Designing a minibinder against phiC31 Gp26

A methionine lay at the heart of the modelled site on Gp26, a protein of Streptomyces phage phiC31, offering a flexible, oily side chain for a partner to lean on.

Our target was this sequence: MPAPAQIFTQRDRLTLGAMGPKTQAAYVIISGWIATGRYGPGDKLPSERAMCEDLGIGRTALRQVLAKLVAEGILEVHQRSAYRVPSGMRISWVIEDHGANEATAPTIDSAAEALTAGVRSAYADEDTTTLAHILFNVVGPLRMKLVTDGRFEVERGRTWEAREGGIFVTLSPN

The starting binder, 74 residues long, was this one: MISEKDYKKLYKKIKKVEKKYKKLGYKRAGLGFSEYLSDSGIYVISVIVLWLDENGEIVDETYITLLIEDEEEQ

The two are predicted to dock like this:
Amino acid sequence: MPAPAQIFTQRDRLTLGAMGPKTQAAYVIISGWIATGRYGPGDKLPSERAMCEDLGIGRTALRQVLAKLVAEGILEVHQRSAYRVPSGMRISWVIEDHGANEATAPTIDSAAEALTAGVRSAYADEDTTTLAHILFNVVGPLRMKLVTDGRFEVERGRTWEAREGGIFVTLSPN
Amino acid sequence: MISEKDYKKLYKKIKKVEKKYKKLGYKRAGLGFSEYLSDSGIYVISVIVLWLDENGEIVDETYITLLIEDEEEQ
């Protein structure tokens, strides 16, 4: 029952030791499509044939990658091996003196990363000490609450809110 | 409660990430350790690592999070 809150975007890529090099590379590439928003919540991935061609791997290797991504909750498999990004969740945040933003994300881990990226962007012009403080003492706690209590509420179809250090976060089903 | 096994797992993950970022030429600026007990009773530990470039600017961060279930559940 580990939460998807572990550093899965980087860690998932690093834990592919059972796959061959080309298969590991494909896993990283497809994960990257989802992490960067090339395929967002609810989107269909290309056909298996198209992906095999694009990634330079055989169908057996591709299916290993897709099965792993489905097992990790990053993709959903539908009829006739159609793969989609889950509809996921909507995360929004309001930062005092820096404004508001929002994103949709297929998983709680990707929502946590969107929050982190947004906060980092908002504080991009601040000195290093201020940015470090925010990342350690505000974003860190928010991420811990998000990946536990936030995930719990959203999995049950409810909206969740939290506040830390001048940042207000809302998480809801998409 | 954090067990010795959990500390070793966390330390191993930190060392792996440090090796990766050292190869990229980035320096570790700081390492933070935090704990949280969720409303649903999940105990969480998190390590936050900040990475600096040659100019001393924070260019990346890593959050390593472990969720610790109640041991009586086993």
């Amino acid at each position: 029952m580990p939460a998807p809150a572990q550093i899965f975007t980087q860690r998932d890529r690093l834990t592919l030791g059972a796959m061959g090099p080309k298969t590991q590379a494909a896993y990283v590439i497809i994960s990257g499509w989802i992490a960067t928003g090339r395929y967002g919540p609810g989107d269909k991935l290309p056909s298996e044939r198209a992906m095999c061609e694009d990634l330079g791997i055989g169908r057996t290797a591709l299916r290993q990658v897709l099965a792993k991504l489905v097992a990790e909750g990053i993709l959903e498999v539908h009829q006739r091996s159609a793969y989609r990004v889950p509809s996921g969740m909507r995360i929004s945040w309001v930062i005092e003196d820096h404004g508001a933003n929002e994103a949709t994300a297929p998983t709680i881990d990707s929502a946590a990363e969107a929050l982190t990226a947004g906060v980092r962007s908002a504080y991009a012009d601040e000195d290093t000490t201020t940015l470090a403080h925010i990342l350690f003492n505000v974003v860190g706690p928010l991420r811990m609450k998000l990946v536990t209590d936030g995930r719990f509420e959203v999995e049950r179809g409810r909206t969740w809110e939290a506040r830390e250090g001048g940042i207000f976060v809302t998480l809801s089903p998409n | 409660m954090i067990s010795e096994k959990d500390y070793k797992k966390l330390y191993k993950k930190i060392k792996k990430v440090e090796k990766k970022y050292k190869k990229l030429g980035y320096k570790r600026a700081g390492l933070g350790f935090s704990e949280y007990l969720s409303d649903s009773g999940i105990y969480v530990i998190s390590v936050i690592v900040l990475w600096l470039d040659e100019n001393g600017e924070i260019v990346d961060e890593t959050y390593i999070t472990l969720l610790i279930e109640d041991e009586e559940e086993q």

Every structure and every change in binding here came from computer prediction, and none was measured in the lab.

The binder laid three strands across the target's helices. Its Ser34, Tyr36, Val44 and Ser46 surrounded that methionine, Met144, while its Ile48, Leu50 and Ile58 covered a hydrophobic patch formed by the target's Leu131, Ala132, Leu135 and Phe136. The target's Arg120 and Asp149 supplied polar contacts. As we go, any residue numbered above 100 is the target's, and every change is to the binder. Each step started from the best design so far, which I will call the incumbent.

1. Versus the incumbent, Val59 to Asp was predicted to bind equally well. The valine, on the third strand, had only grazed the target's Arg120. We might have expected an acid to form a salt bridge there, but the aspartate made just as little contact. The starting design stayed.

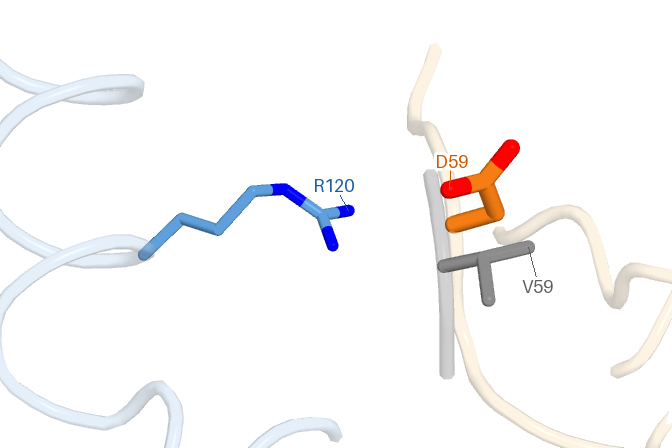
Val59 to Asp is shown beside the target's Arg120, with the old side chain gray, the new one orange and target residues blue. Only one of the repeated predictions is pictured each time, with dashes for its possible hydrogen bonds; the discussion ignores those that don't recur across predictions.

2. Glu35 to Met on the binder left predicted binding flat against the incumbent. Both side chains, on the first strand, merely brushed the target's Met144, so the added hydrophobic surface found little to cover. The binder shifted and its Ser34 came off Met144. The change was dropped.

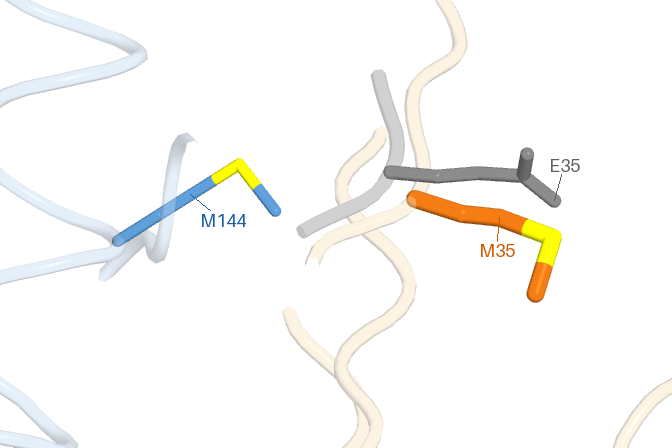
Glu35 to Met is shown with the target's Met144.

3. Leu50 to Ala appeared, in the prediction, to compromise binding. From the second strand, the leucine had rested against the target's Ala132, Leu135 and Phe136. With alanine, the binder could not be placed reliably. A lone methyl group was probably too small to cover that patch, and the leucine stayed.

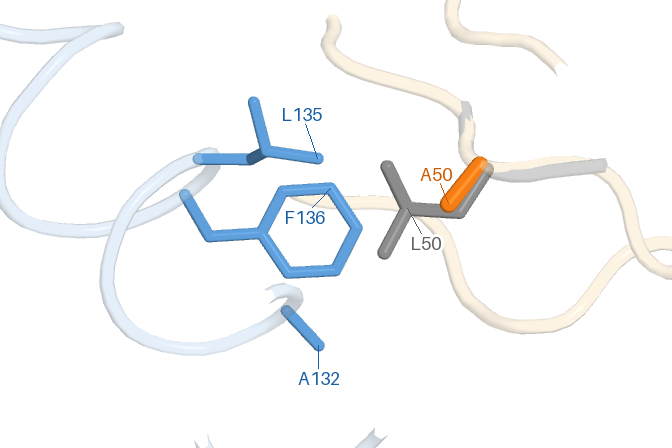
Leu50 to Ala is shown with the target's Ala132, Leu135 and Phe136.

4. It would seem that Ile58 to Leu left predicted affinity for the target higher. This loop residue kept its backbone hydrogen bond to Arg120 and its contact with Leu131, but let go of Thr128 and Ala132. As the binder resettled, its Ile48 reached Leu135 and its Leu50 left Phe136. Moving the side chain's branch point may have allowed a better overall fit, though the contacts alone did not explain the gain. This design became the incumbent.

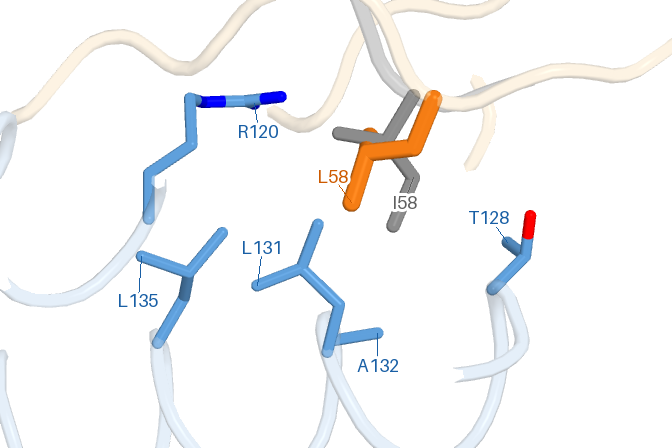
Ile58 to Leu is shown among the target's Arg120, Thr128, Leu131, Ala132 and Leu135.

5. The binder with Leu50 to Gln was predicted to underperform the incumbent by a wide margin. The leucine had still been seated on the target's Ala132, whereas the variant had no trustworthy placement. Glutamine offered similar bulk with a polar tip, so, taken with the alanine result, this suggested that the position needed both size and hydrophobicity. Leu50 was retained.

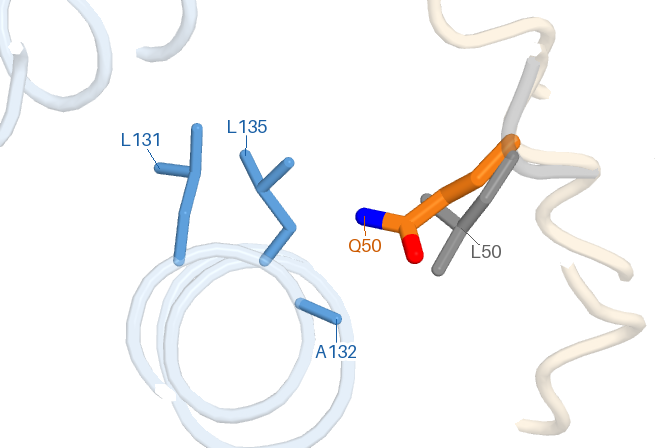
Leu50 to Gln is overlaid on the earlier design's pose, near the target's Leu131, Ala132 and Leu135.

6. Against the incumbent, the combination of Gly32 to Arg, Val44 to Ile, Leu58 to Phe and Glu69 to Ala likely lost on predicted binding. Yet the binder's Arg32 lay against Phe136 and hydrogen-bonded to Asn137, and Ile44 added Thr148. Phe58 touched Arg120, Leu131 and Leu135, while position 69 stayed clear of the target. In exchange, the backbone bond from position 58 to Arg120 disappeared, and Ile48 slipped off Leu135. Those losses may have outweighed the gains, but no single change could be blamed, and none was kept.

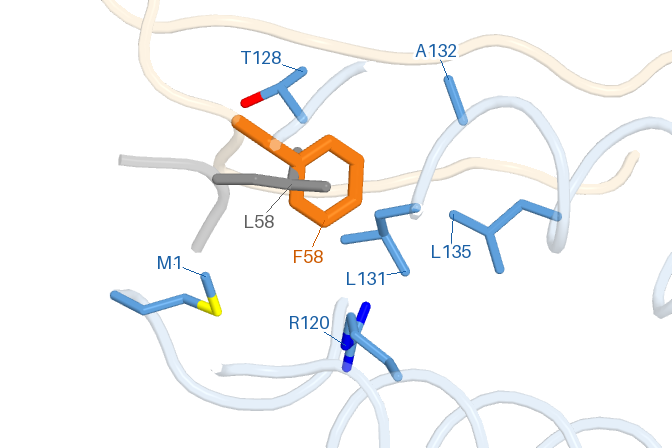
Leu58 to Phe is shown with target residues including Arg120, Leu131 and Leu135.

7. Versus the incumbent, Leu52 to Arg was predicted to bind far worse. This second-strand leucine had only skimmed the target's Thr128, and the variant could not be positioned with confidence, so direct contacts explained little. Perhaps a long, charged side chain disturbed the binder's own packing beside the hydrophobic patch. The incumbent stood.

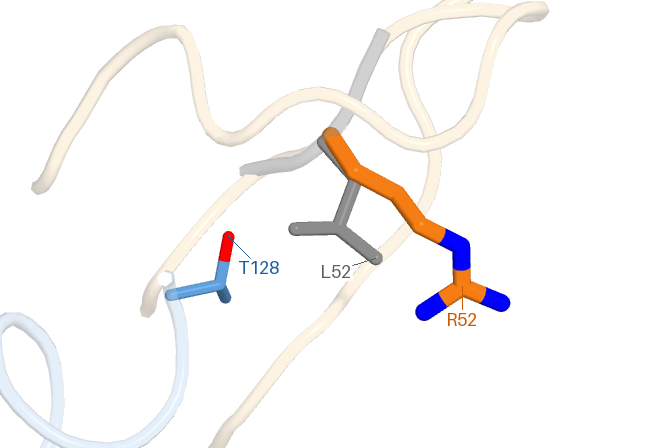
Leu52 to Arg is overlaid on the earlier design's pose, beside the target's Thr128.

8. Lys9 to Arg, Val44 to Tyr, Val59 to Gln and Ile68 to Trp on the binder sent predicted binding sharply down from the incumbent. Of the original residues, only Val44 had been firmly engaged, against Met144. Val59 had grazed Arg120, Ile68 had grazed the target's Phe8, and Lys9, in the binder's helix, had no lasting contact. No dependable complex emerged. Tyrosine might have crowded Met144, but that was not tested alone. All four changes were discarded.

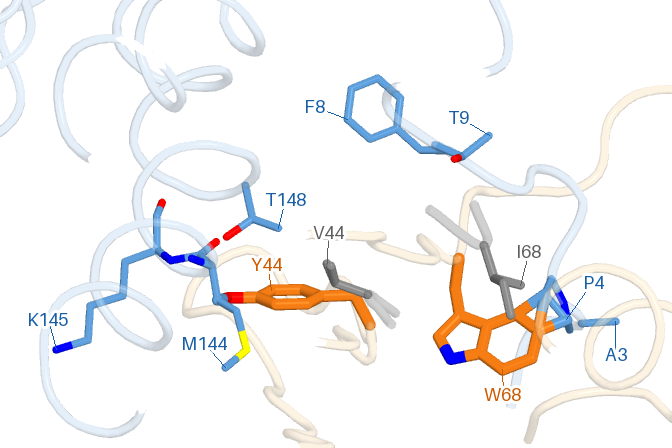
Val44 to Tyr and Ile68 to Trp are shown with target residues including Phe8, Met144 and Thr148.

9. Together, Asp6 to Arg, Tyr63 to Gln, Leu66 to Met and Asp70 to Tyr appeared to compromise computed binding severely. The binder's Tyr63, on the third strand, had hydrogen-bonded to the backbone of Leu135 and lain over Gly140 and Arg143, while the other three had no consistent target partners. The variant's placement was uncertain. Losing the ring and its hydroxyl was a plausible cause, though not an isolated one, and the incumbent remained.

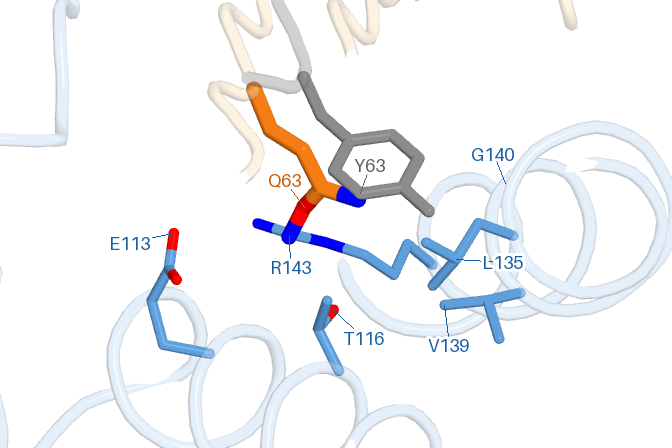
Tyr63 to Gln is shown with target residues including Leu135, Val139, Gly140 and Arg143.

10. It would seem that Ile48 to Leu left modelled affinity higher. This second-strand position touched the target's Leu135 and Phe136 both before and after, but the binder shifted. Its Ser40 met Phe152, its Leu58 gained a backbone hydrogen bond to Thr128, and its Glu61 settled against Arg120. A side chain of equal size and different shape had apparently improved the seating at both ends of the site. Leu48 joined Leu58 in the incumbent.

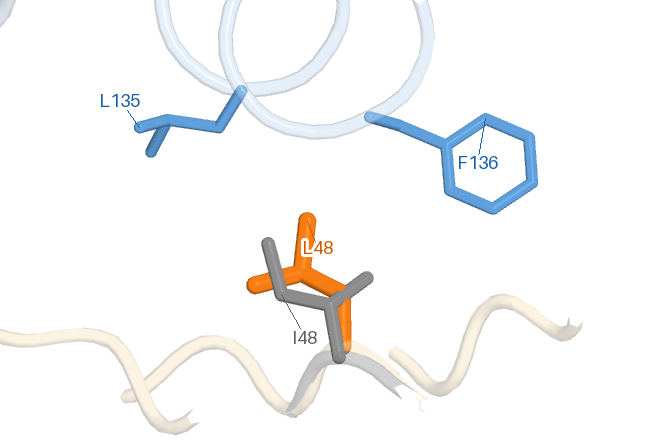
Ile48 to Leu is shown with the target's Leu135 and Phe136, the old binder overlaid on the new pose.

11. The binder with Ser34 to Gly, Asp39 to Glu, Val59 to Tyr and Tyr63 to His was predicted to underperform the incumbent. Gly34 all but lost Met144. His63 kept only Arg143, giving up the hydrogen bond to Leu135 and the packing against Leu135, Val139 and Gly140. Glu39 behaved as the aspartate had, and Tyr59 gained a backbone bond to Arg120. The thinner contacts at positions 34 and 63 seemed the likeliest explanation, and the set was dropped.

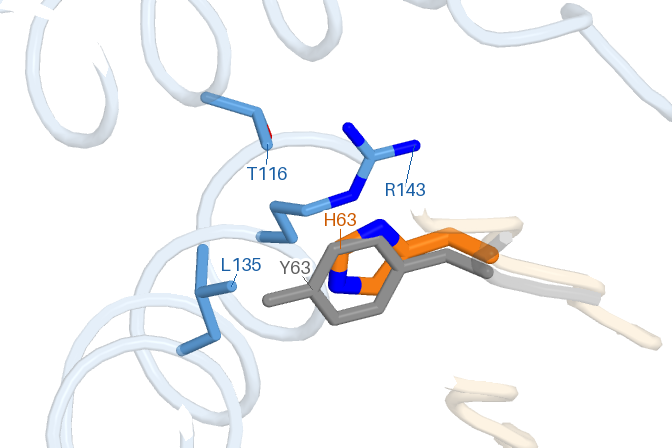
Tyr63 to His is shown with the target's Thr116, Leu135 and Arg143, the old binder overlaid on the new pose.

12. Against the incumbent, the combination of Ser34 to Arg, Tyr36 to Met, Ser46 to Asn and Gly56 to Asn likely won on predicted binding. Where serine had touched only Met144, Arg34 stretched across Phe136, Pro141 and Met144 and hydrogen-bonded to Asn137 and the backbone of Phe136. Its long stem and polar tip seemed well suited to this mixed surface. Met36 still covered Met144 and Lys145 but lacked the tyrosine's bond to Asp149, which now bonded to the binder's Ser38. Asn46 stayed on Met144, and Asn56 remained marginal. Elsewhere, Leu58 gained a backbone bond to Arg120, while Asp39 and Glu61 lost some packing. The credit belonged to the group, and all four changes were carried forward.

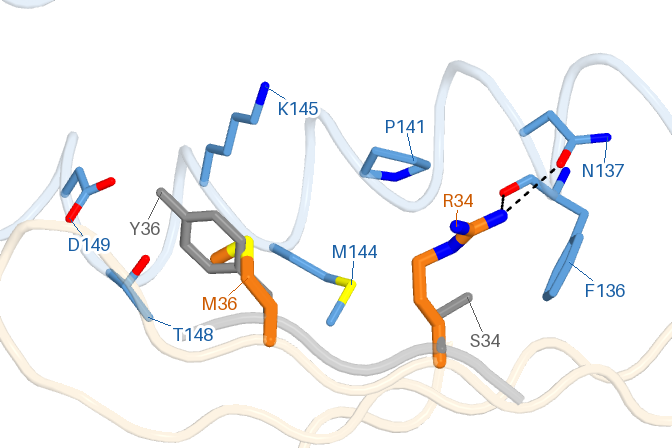
Ser34 to Arg and Tyr36 to Met are shown with target residues including Phe136, Asn137, Pro141, Met144 and Asp149.

13. Versus the incumbent, a design with Ser38 to Val, Leu50 to Tyr, Tyr63 to Phe and Leu67 to Met was predicted to bind far worse. Val38 and Phe63 kept their packing but, lacking hydroxyls, lost the hydrogen bonds to Asp149 and Leu135 respectively. The binder's Asp39 also lost its backbone bond to Asp149, and Met36 left Lys145. Tyr50 bonded to the backbone of Ala132 and reached Leu135, while Met67 stayed peripheral. The lost polar contacts may have mattered, as may the extra bulk at position 50. Nothing was kept.

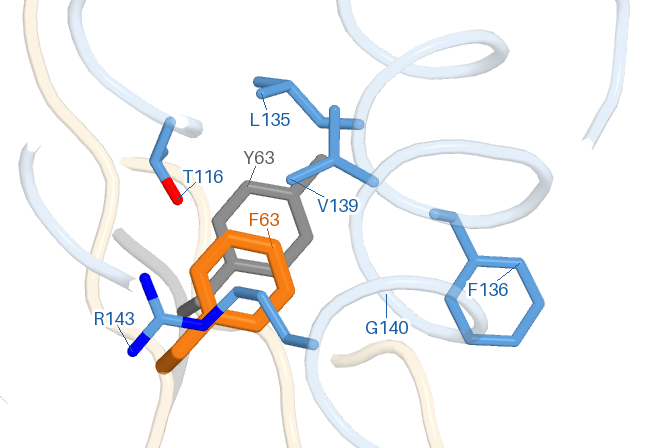
Tyr63 to Phe is shown with the target's Thr116, Leu135, Phe136, Val139, Gly140 and Arg143.

14. Ser40 to Ile on the binder left computed binding level with the incumbent. This loop position kept its backbone bond to the target's Asp149 and its contact with Phe152, but its side-chain bond to Asp149 vanished, as did that of Ser38. Those side-chain bonds therefore looked dispensable, at least while the backbone bond held. Serine stayed.

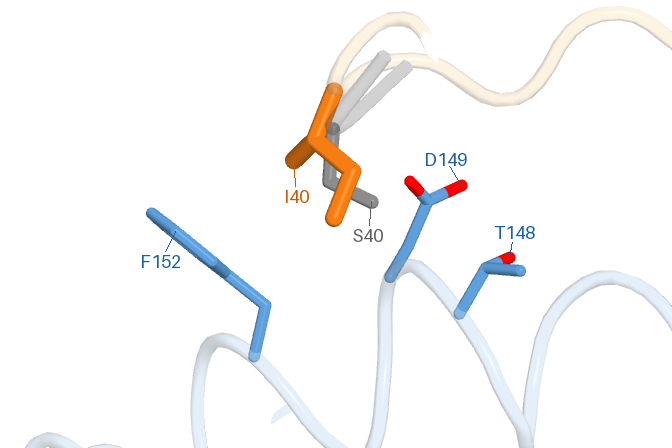
Ser40 to Ile is shown with the target's Thr148, Asp149 and Phe152.

15. Arg34 to Ile, Glu35 to Val, Asp60 to Trp and Glu61 to Met together appeared to compromise predicted binding badly. Ile34 preserved the packing against Phe136, Pro141 and Met144 but none of the arginine's hydrogen bonds. Met61 touched Thr116, Arg120 and Leu135 but could not replace the glutamate's salt bridge to Arg120. Positions 35 and 60 remained at the fringe, and the binder's Ser38, Ser40 and Leu58 also lost interactions. Hydrophobic contact seemed a poor substitute for those polar pairings, and the incumbent stood.

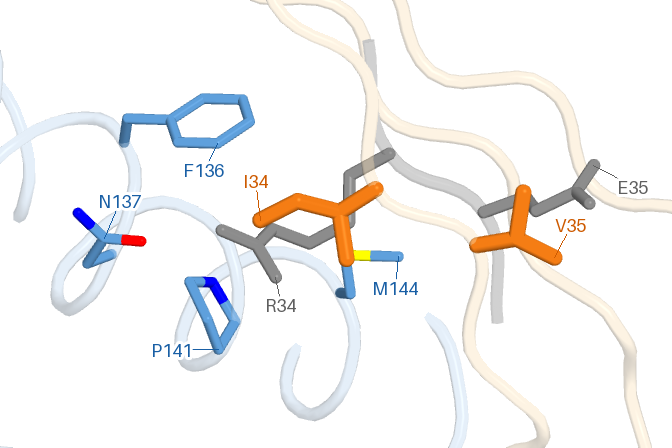
Arg34 to Ile and Glu35 to Val are shown with the target's Phe136, Asn137, Pro141 and Met144.

16. It would seem that Arg34 to Ile, Asp39 to Lys, Asn46 to Met and Leu58 to Asp left expected affinity lower. Ile34 again lacked the hydrogen bonds, and Asp58 fell away from Arg120, Thr128 and Leu131, although the binder's Val59 picked up the first two. Lys39 removed a like-charge pairing with Asp149, and Met46 added Gly140. Any benefit from those was presumably outweighed by the losses at 34 and 58. The set was discarded.

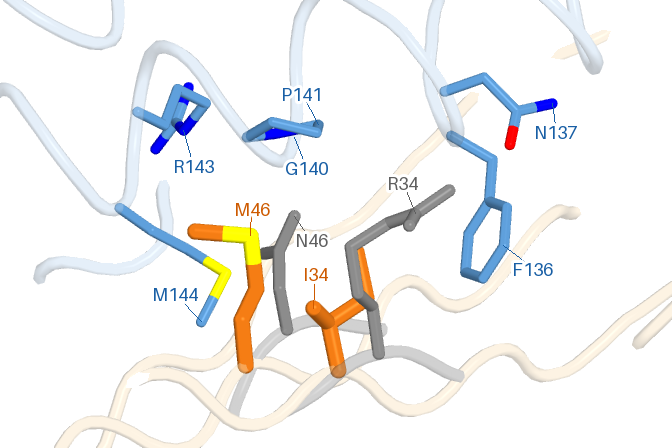
Arg34 to Ile and Asn46 to Met are shown with target residues including Phe136, Asn137, Gly140 and Met144.

17. The binder with Trp51 to Phe was predicted to match the incumbent. Although the binder shifted, neither aromatic side chain on the second strand held any lasting contact with the target, which fitted the neutral result. Tryptophan stayed.

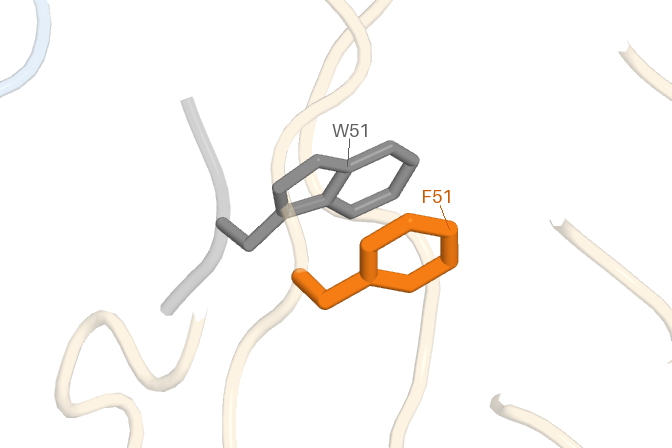
Trp51 to Phe is shown with no target residue near enough to draw.

The best design overall came from step 12, and it was predicted to bind far better than the start, with a confidently modelled interface. It carried Ser34 to Arg, Tyr36 to Met, Ser46 to Asn, Ile48 to Leu, Gly56 to Asn and Ile58 to Leu.

Its sequence was: MISEKDYKKLYKKIKKVEKKYKKLGYKRAGLGFREMLSDSGIYVINVLVLWLDENNELVDETYITLLIEDEEEQ

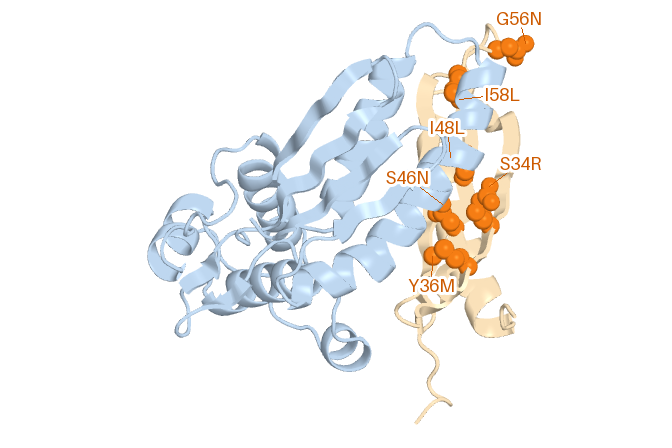
The whole final complex is shown with the target pale blue, the binder pale orange and the side chains that differ from the start as orange spheres.

So what did this target want from a binder? Over the hydrophobic patch from Leu131 to Phe136, the predictions favored leucines at binder positions 48, 50 and 58. That was the firmest lesson, since single changes supported each one. Around Met144, they favored a group of Arg34, Met36 and Asn46 alongside the compact Val44, with the arginine supplying both packing and hydrogen bonds.

On the weaker evidence of combined changes, they also favored keeping the polar anchors: Glu61 paired with the target's Arg120, Tyr63 offering both a ring and a hydroxyl near Leu135, and the loop at 39 and 40 making backbone bonds to Asp149. Positions 35, 40, 51 and 59 each tolerated a substitution without gain. The predictions argued against a small or polar residue at 50 and arginine at 52, and, less directly, against large rings at 44, 50 or 58, an acid at 58, or trading the polar groups at 34, 61 and 63 for hydrophobic contact alone.